# Mutations in a minibinder against truncated hemoglobin GlbO

The target is the group 2 truncated hemoglobin GlbO from the Terrabacteria group.

Target sequence: MSQDGHVSDVTNDQTGTQPRSLYEAVGGEPTFRRLVGRFYEEVAADREVLRPLYPEEDLGPAEERFRLFLMQYWGGPHTYSDERGHPRLRMRHAPFSIGPIERDAWLRAMRIALDETGIEEPYRAQLWAYLEMAAHSMMNSWG

Starting binder sequence: RSLAEMSVDELADRGERQEPPLSDEQAAAFFEKVAEGEATPEQRRRAIRVLERQGNSEIARLVLRFLRNQ

The two are predicted to dock like this:
């Protein structure tokens, strides 16, 4: 089991043969770069709903942060937490509310990116189940 | 006591003993605990059983799909 429904940091250190994390199984950093890069291309293209949620003129830093988060969540390098502390599901929000319209646009963009990245099952389903809940969490603070 | 401070077992206890069904916030708490690595495999299976009793709640269904893919 991986770190984020899985305790990967305990099982990945100093032990011999390890079960592959989802990160490794899908091709590591290049795969996540394609996935997140393609997603942010869709964000940029959606000028009416998604693009306005990001006040920055350059999406590159947001893309990098999200890529690093997902890589670490699925068993990759710990770069995100080394720079930012314990990984949290929450993401930066624009100063205005994110509602169902924005959530649905986000999910559409992410579905396109996921489908185009060529990740095989069961990993594609695992990624999608997480991303779908992540979108709902961005819409509202839970708890 | 806030949902963020409750363990998976405490969340499950409420779901197993209480009527009415869990709120969306309570269902999402299971997601957050598992996503943050705060659940054993047994606790995940327990959470699945609790959520299966919630009928057609969209949030409960999404959390179930996430948990079943862990």
């Amino acid at each position: 089991m991986s770190q984020d429904g899985h305790v990967s940091d305990v099982t990945n250190d100093q032990t011999g043969t390890q079960p592959r994390s989802l990160y490794e199984a899908v091709g590591g950093e290049p795969t996540f770069r394609r996935l997140v890069g393609r997603f942010y291309e869709e964000v940029a293209a959606d000028r009416e709903v998604l693009r306005p949620l990001y006040p920055e003129e350059d999406l590159g830093p947001a893309e990098e942060r999200f890529r690093l988060f997902l890589m670490q969540y699925w068993g990759g390098p710990h770069t995100y937490s080394d720079e930012r502390g314990h990984p949290r599901l929450r993401m930066r929000h624009a100063p205005f509310s994110i509602g169902p319209i924005e959530r649905d646009a986000w999910l559409r963009a992410m579905r396109i990116a996921l489908d185009e990245t060529g990740i095989e099952e069961p990993y594609r389903a695992q990624l999608w189940a997480y991303l779908e809940m992540a979108a709902h969490s961005m819409m509202n603070s839970w708890g | 006591r806030s949902l963020a401070e409750m363990s998976v077992d405490e969340l499950a206890d409420r779901g197993e003993r209480q009527e009415p069904p869990l709120s969306d916030e309570q269902a999402a708490a299971f997601f957050e605990k598992v996503a943050e690595g705060e659940a054993t495999p047994e606790q995940r299976r327990r959470a699945i059983r609790v959520l299966e009793r919630q009928g057609n709640s969209e949030i409960a269904r999404l959390v179930l799909r996430f948990l079943r893919n862990q």

All structures and binding outcomes here are computed, not measured.

## D24P, E32V and A35Q

With D24P, E32V and A35Q, affinity is predicted to decrease, and the starting design remains the incumbent. In binder helix 2, D24 and E32 only graze target W142, and A35 grazes target Y73. The candidate cannot be placed reliably. Proline may disturb the helix, but its effect is not isolated.

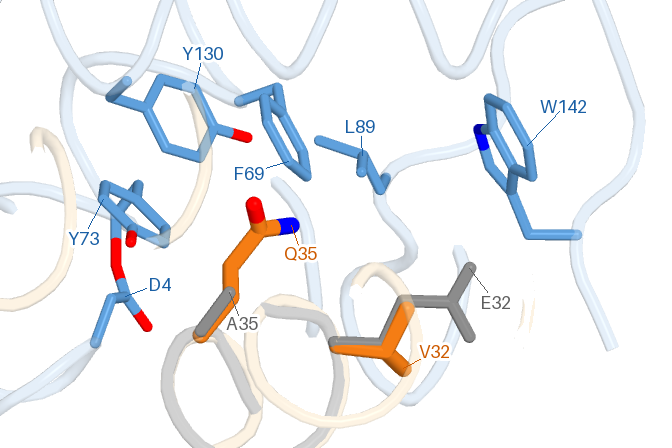
A35Q and E32V overlaid on the earlier pose near target Y73, Y130 and W142, with old side chains gray, new ones orange and target residues blue. These views use one predicted model apiece and draw its polar contacts as dashes; the description keeps to bonds found in a majority of the models.

## A4D, A28V and N69L

Assuming the binder acquires A4D, A28V and N69L, the complex is predicted to be far more stable, and this candidate becomes the incumbent. Binder position 4, previously without a steady partner, forms salt bridges with target R90 and R92. The larger V28 extends its packing from target W142 to H136 and S137, while L69 keeps the contact with target Q126. Charge pairing and fuller packing may both contribute.

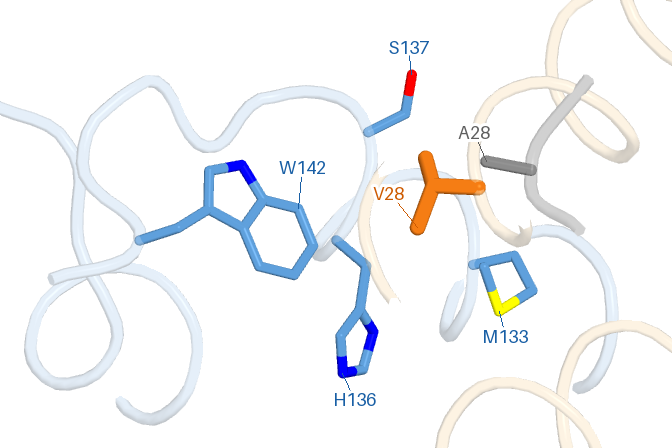
A28V beside target M133, H136, S137 and W142.

## F31D, E32D and F66Y

F31D, E32D and F66Y are expected to make a far poorer binder than the incumbent, which stands. Binder F31 lies against target L89, Y130, M133, A134 and S137, E32 bonds to target R90 and S137, and F66 covers target A129 and Y130. No dependable binding mode remains. Burying aspartate in a largely nonpolar patch is a plausible cause.

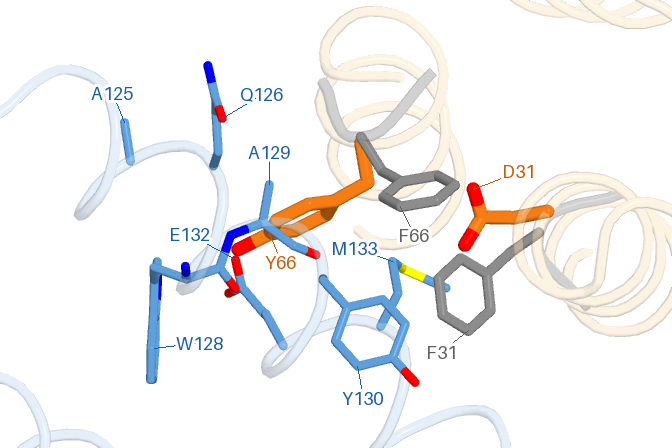
F66Y and F31D overlaid on the earlier pose near target A129, Y130 and M133.

## V63A

The binding prediction for V63A is a large loss, so it is not kept here. V63, in binder helix 4, rests on target M133, and the alanine variant has no reliable placement. Removing two methyl groups may leave a gap that this particular set of neighbours cannot accommodate.

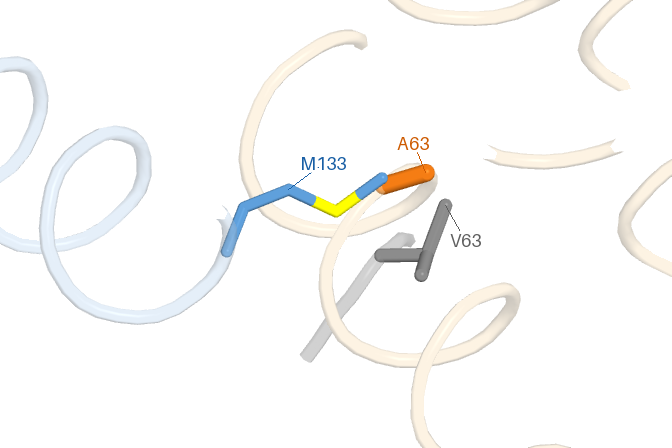
V63A beside target M133.

## E36D

The modelled interaction between the target and the E36D variant benefits, making it the incumbent. Like glutamate, aspartate forms a salt bridge with target R88 and a hydrogen bond to the target L89 backbone, though a bond to target H86 disappears. Binder L62 gains contact with target H136 as V28 loses it. The shorter acid may hold its partners at less cost in flexibility.

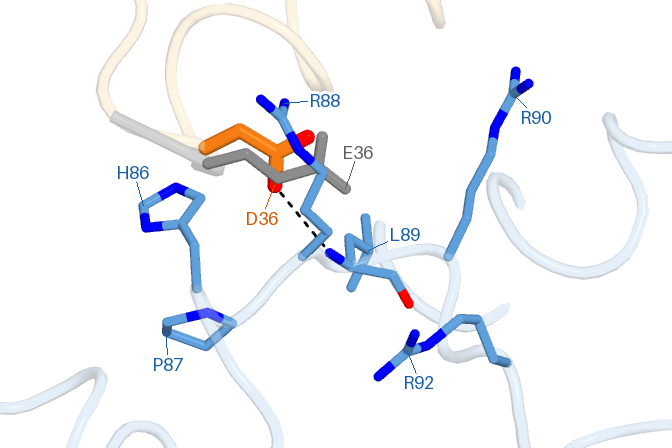
E36D among target H86, R88, L89 and R92.

## A35I, D36W and I59E

In the event of A35I, D36W and I59E, predicted affinity drops sharply, and the incumbent stays. Binder W36 trades the salt bridge with target R88 for packing against target Y130, I35 reaches target M133, and E59 remains on target H136. The binder shifts, and its F31 loses target Y130 and M133, suggesting that the bulkier newcomers displace it.

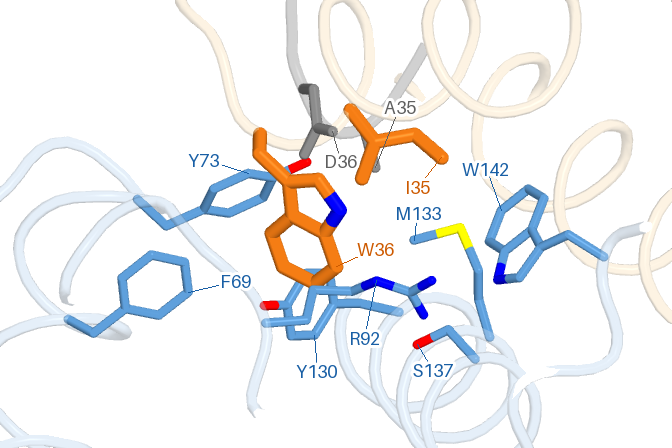
D36W and A35I with target Y73, R92, Y130 and M133.

## R45Q, I59V and V63A

If the binder acquires R45Q, I59V and V63A, the complex is expected to be more stable, and all three are carried forward. Binder position 45 has no steady target contact before or after, while the smaller V59 and A63 still meet target H136 and M133, respectively. V63A fares badly alone, so its effect appears to depend on its companions or on the intervening E36D. The contacts do not explain the reversal.

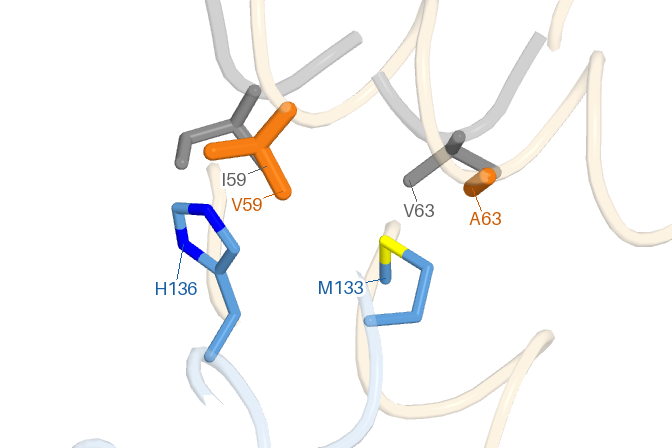
I59V and V63A beside target M133 and H136.

## G37L

G37L is predicted to give a far poorer binder than the incumbent and is dropped. The loop glycine brushes target G5, whereas leucine finds no lasting partner. The binder moves, pulling its F31 off target Y130 and A134. Glycine may permit a backbone shape that leucine disfavors.

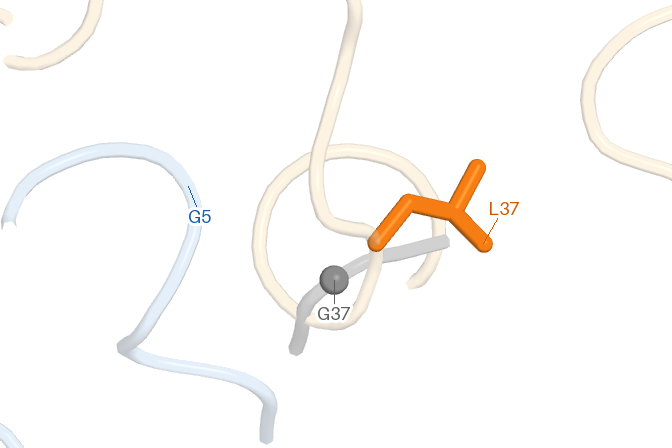
G37L near target G5.

## D4A, V28A and L62Q

The computed call for D4A, V28A and L62Q is a large loss of binding, leaving the incumbent in place. The mutations remove the charge paired with target R92, shrink the valine against target H136, S137 and N140, and put a polar amide where leucine meets target E132 and M133. Any of these could explain why no convincing complex emerges.

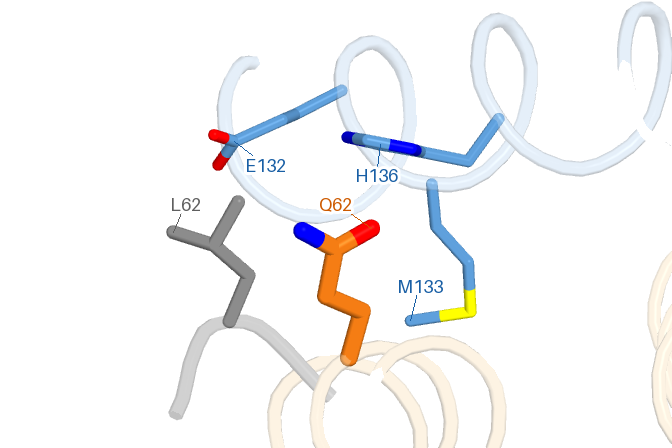
L62Q beside target E132, M133 and H136.

## E25K, K33R and L62Q

The predicted interaction with the E25K, K33R and L62Q variant suffers badly, and none is kept. Its placement is uncertain. In the incumbent, E25 only skims target N140 and K33 has no steady contact, so suspicion falls on losing the nonpolar L62 beside target M133, although L62Q is not tested alone.

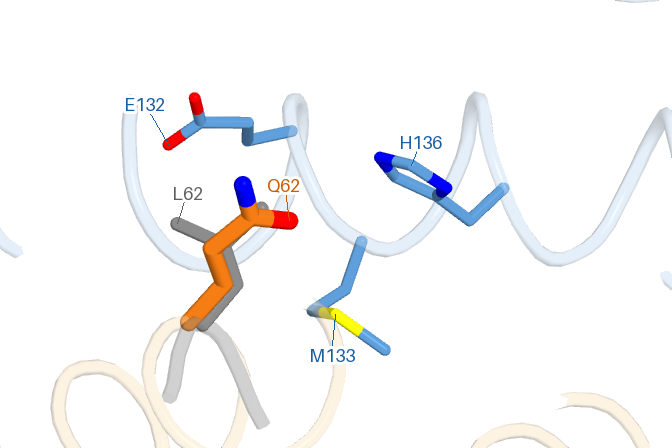
L62Q overlaid on the earlier pose near target E132, M133 and H136.

## D4S

With D4S, affinity is expected to stay about the same, and the incumbent retains D4. Serine gives up the salt bridge with target R92 and scarcely reaches that residue, while binder L69 regains target Q126. The bridge therefore seems dispensable here, or is offset by the regained packing.

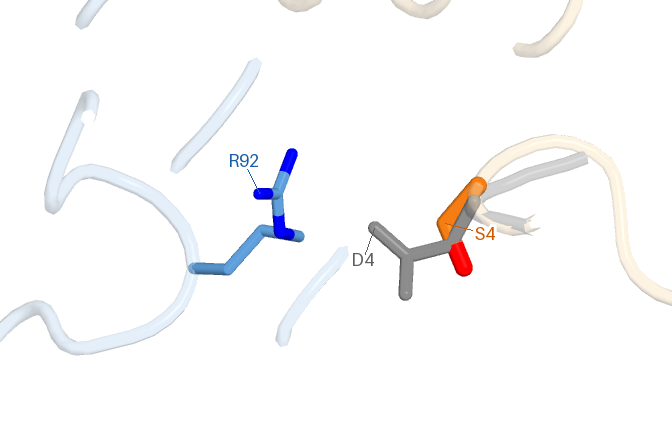
D4S near target R92.

## A35Y

Assuming the binder acquires A35Y, the modelled complex is far less stable, so alanine stays. Binder A35 makes light contact with target Y73 and Y130, and the tyrosine variant finds no reliable fit. There is probably too little room for an aromatic ring.

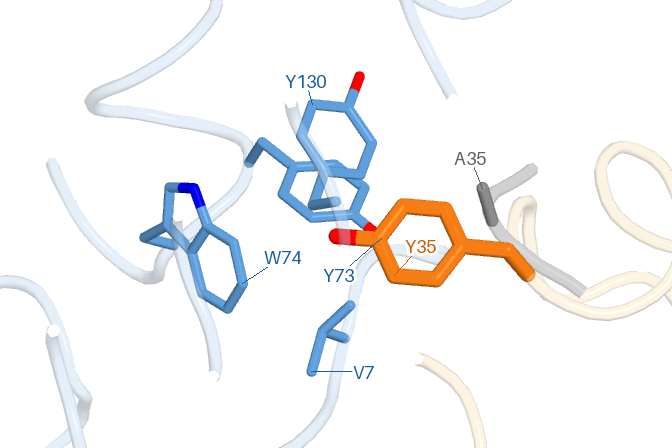
A35Y overlaid on the earlier pose near target Y73, W74 and Y130.

## D24L, E32R and D36Q

D24L, E32R and D36Q yield a far poorer predicted binder, and the incumbent holds. In the incumbent, D24 brushes target N140, E32 hydrogen-bonds to target S137, and D36 now pairs with target R92. The candidate has no trustworthy orientation. Removing three acids and adding arginine plausibly suits this arginine-rich surface poorly.

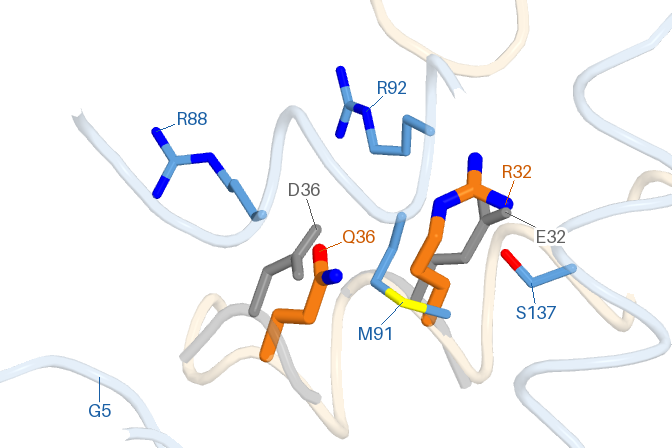
E32R and D36Q overlaid on the earlier pose near target R88, R92 and S137.

## E25H, A35H and G37Q

The binding prediction for E25H, A35H and G37Q is a heavy loss, and all are discarded. The original residues touch the target only lightly, and the new contacts cannot be assigned. The result echoes A35Y and G37L, consistent with a need for small residues at binder positions 35 and 37.

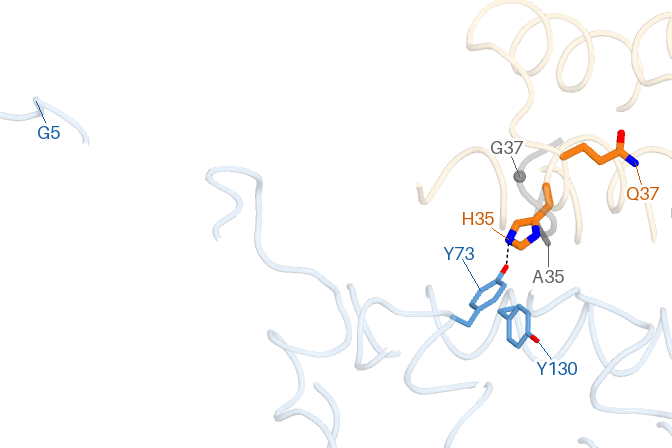
A35H and G37Q with target G5, Y73 and Y130.

## D4S, D36L and L69T

The computed interaction with the D4S, D36L and L69T variant suffers greatly, and the incumbent is unchanged. Both salt bridges to target R92 vanish, the binder shifts, and its L36 merely grazes target V10 and P87. Because D4S alone is about neutral and binder position 69 is peripheral before and after, the likeliest cause is losing D36, or both acids together.

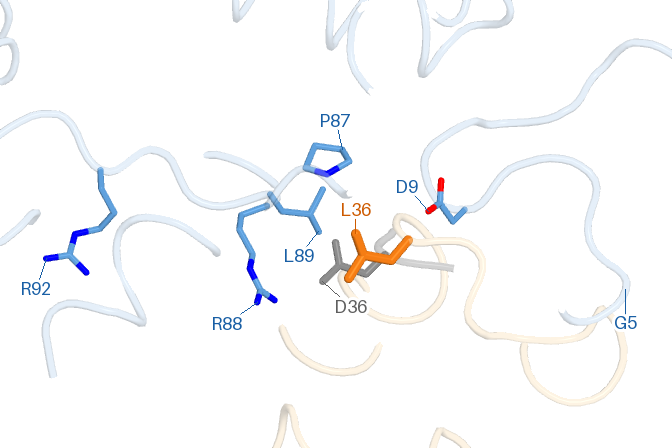
D36L near target P87, R88, L89 and R92.

## E32K, D36P and A63L

In the event of E32K, D36P and A63L, predicted affinity falls steeply, and the candidate is set aside. In a shifted complex, binder K32 loses the hydrogen bond to target S137 and P36 loses the salt bridge to target R92, while L63 still meets target M133. Lost acidity is again a plausible cause, and proline may also distort helix 2.

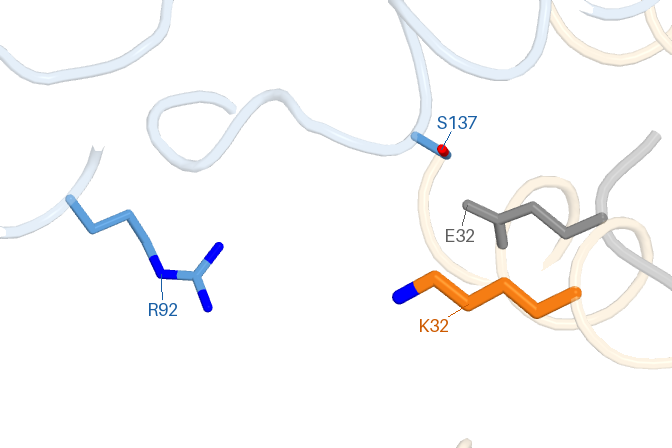
E32K near target R92 and S137.

## The final design and what the predictions favor

The best design carries A4D, A28V, E36D, R45Q, I59V, V63A and N69L. It has a confidently modelled interface and is predicted to bind far better than the start.

Final binder sequence: RSLDEMSVDELADRGERQEPPLSDEQAVAFFEKVADGEATPEQRQRAIRVLERQGNSEVARLALRFLRLQ

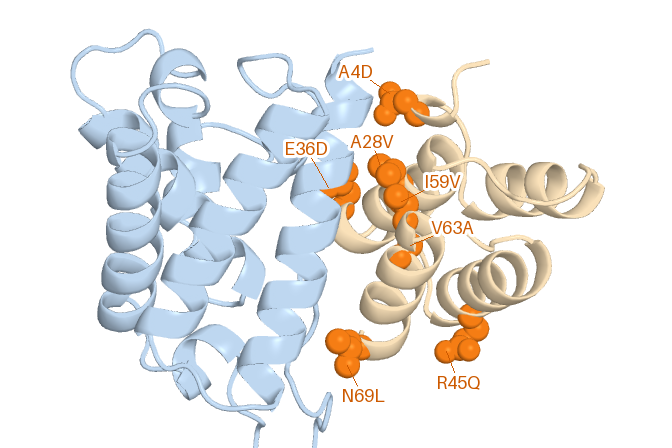
The final complex, with the target pale blue, the binder pale orange and side chains that differ from the start as orange spheres.

The predictions favor a nonpolar binder face against the target helix spanning A129 to N140. Aromatic F31 and F66 share target Y130, while aliphatic V28, V59, L62 and A63 cover the area around target M133 and H136. Alanine at binder position 63 is favored only alongside D36, Q45 and V59 among the combinations tried.

Around this face, the predictions favor complementary polar groups. Binder D36 and E38 pair with target R92 and R88, binder E32 hydrogen-bonds to target S137, and binder R65 pairs with target E132. The acid at binder position 4 appears optional while D36 is present.

The clearest changes to avoid are bulky replacements for binder A35 and G37, each disfavored by a single mutation. Polar residues at binder positions 31 and 62 and loss of the acids at 32 and 36 also look unfavorable, although that evidence comes from combined mutations.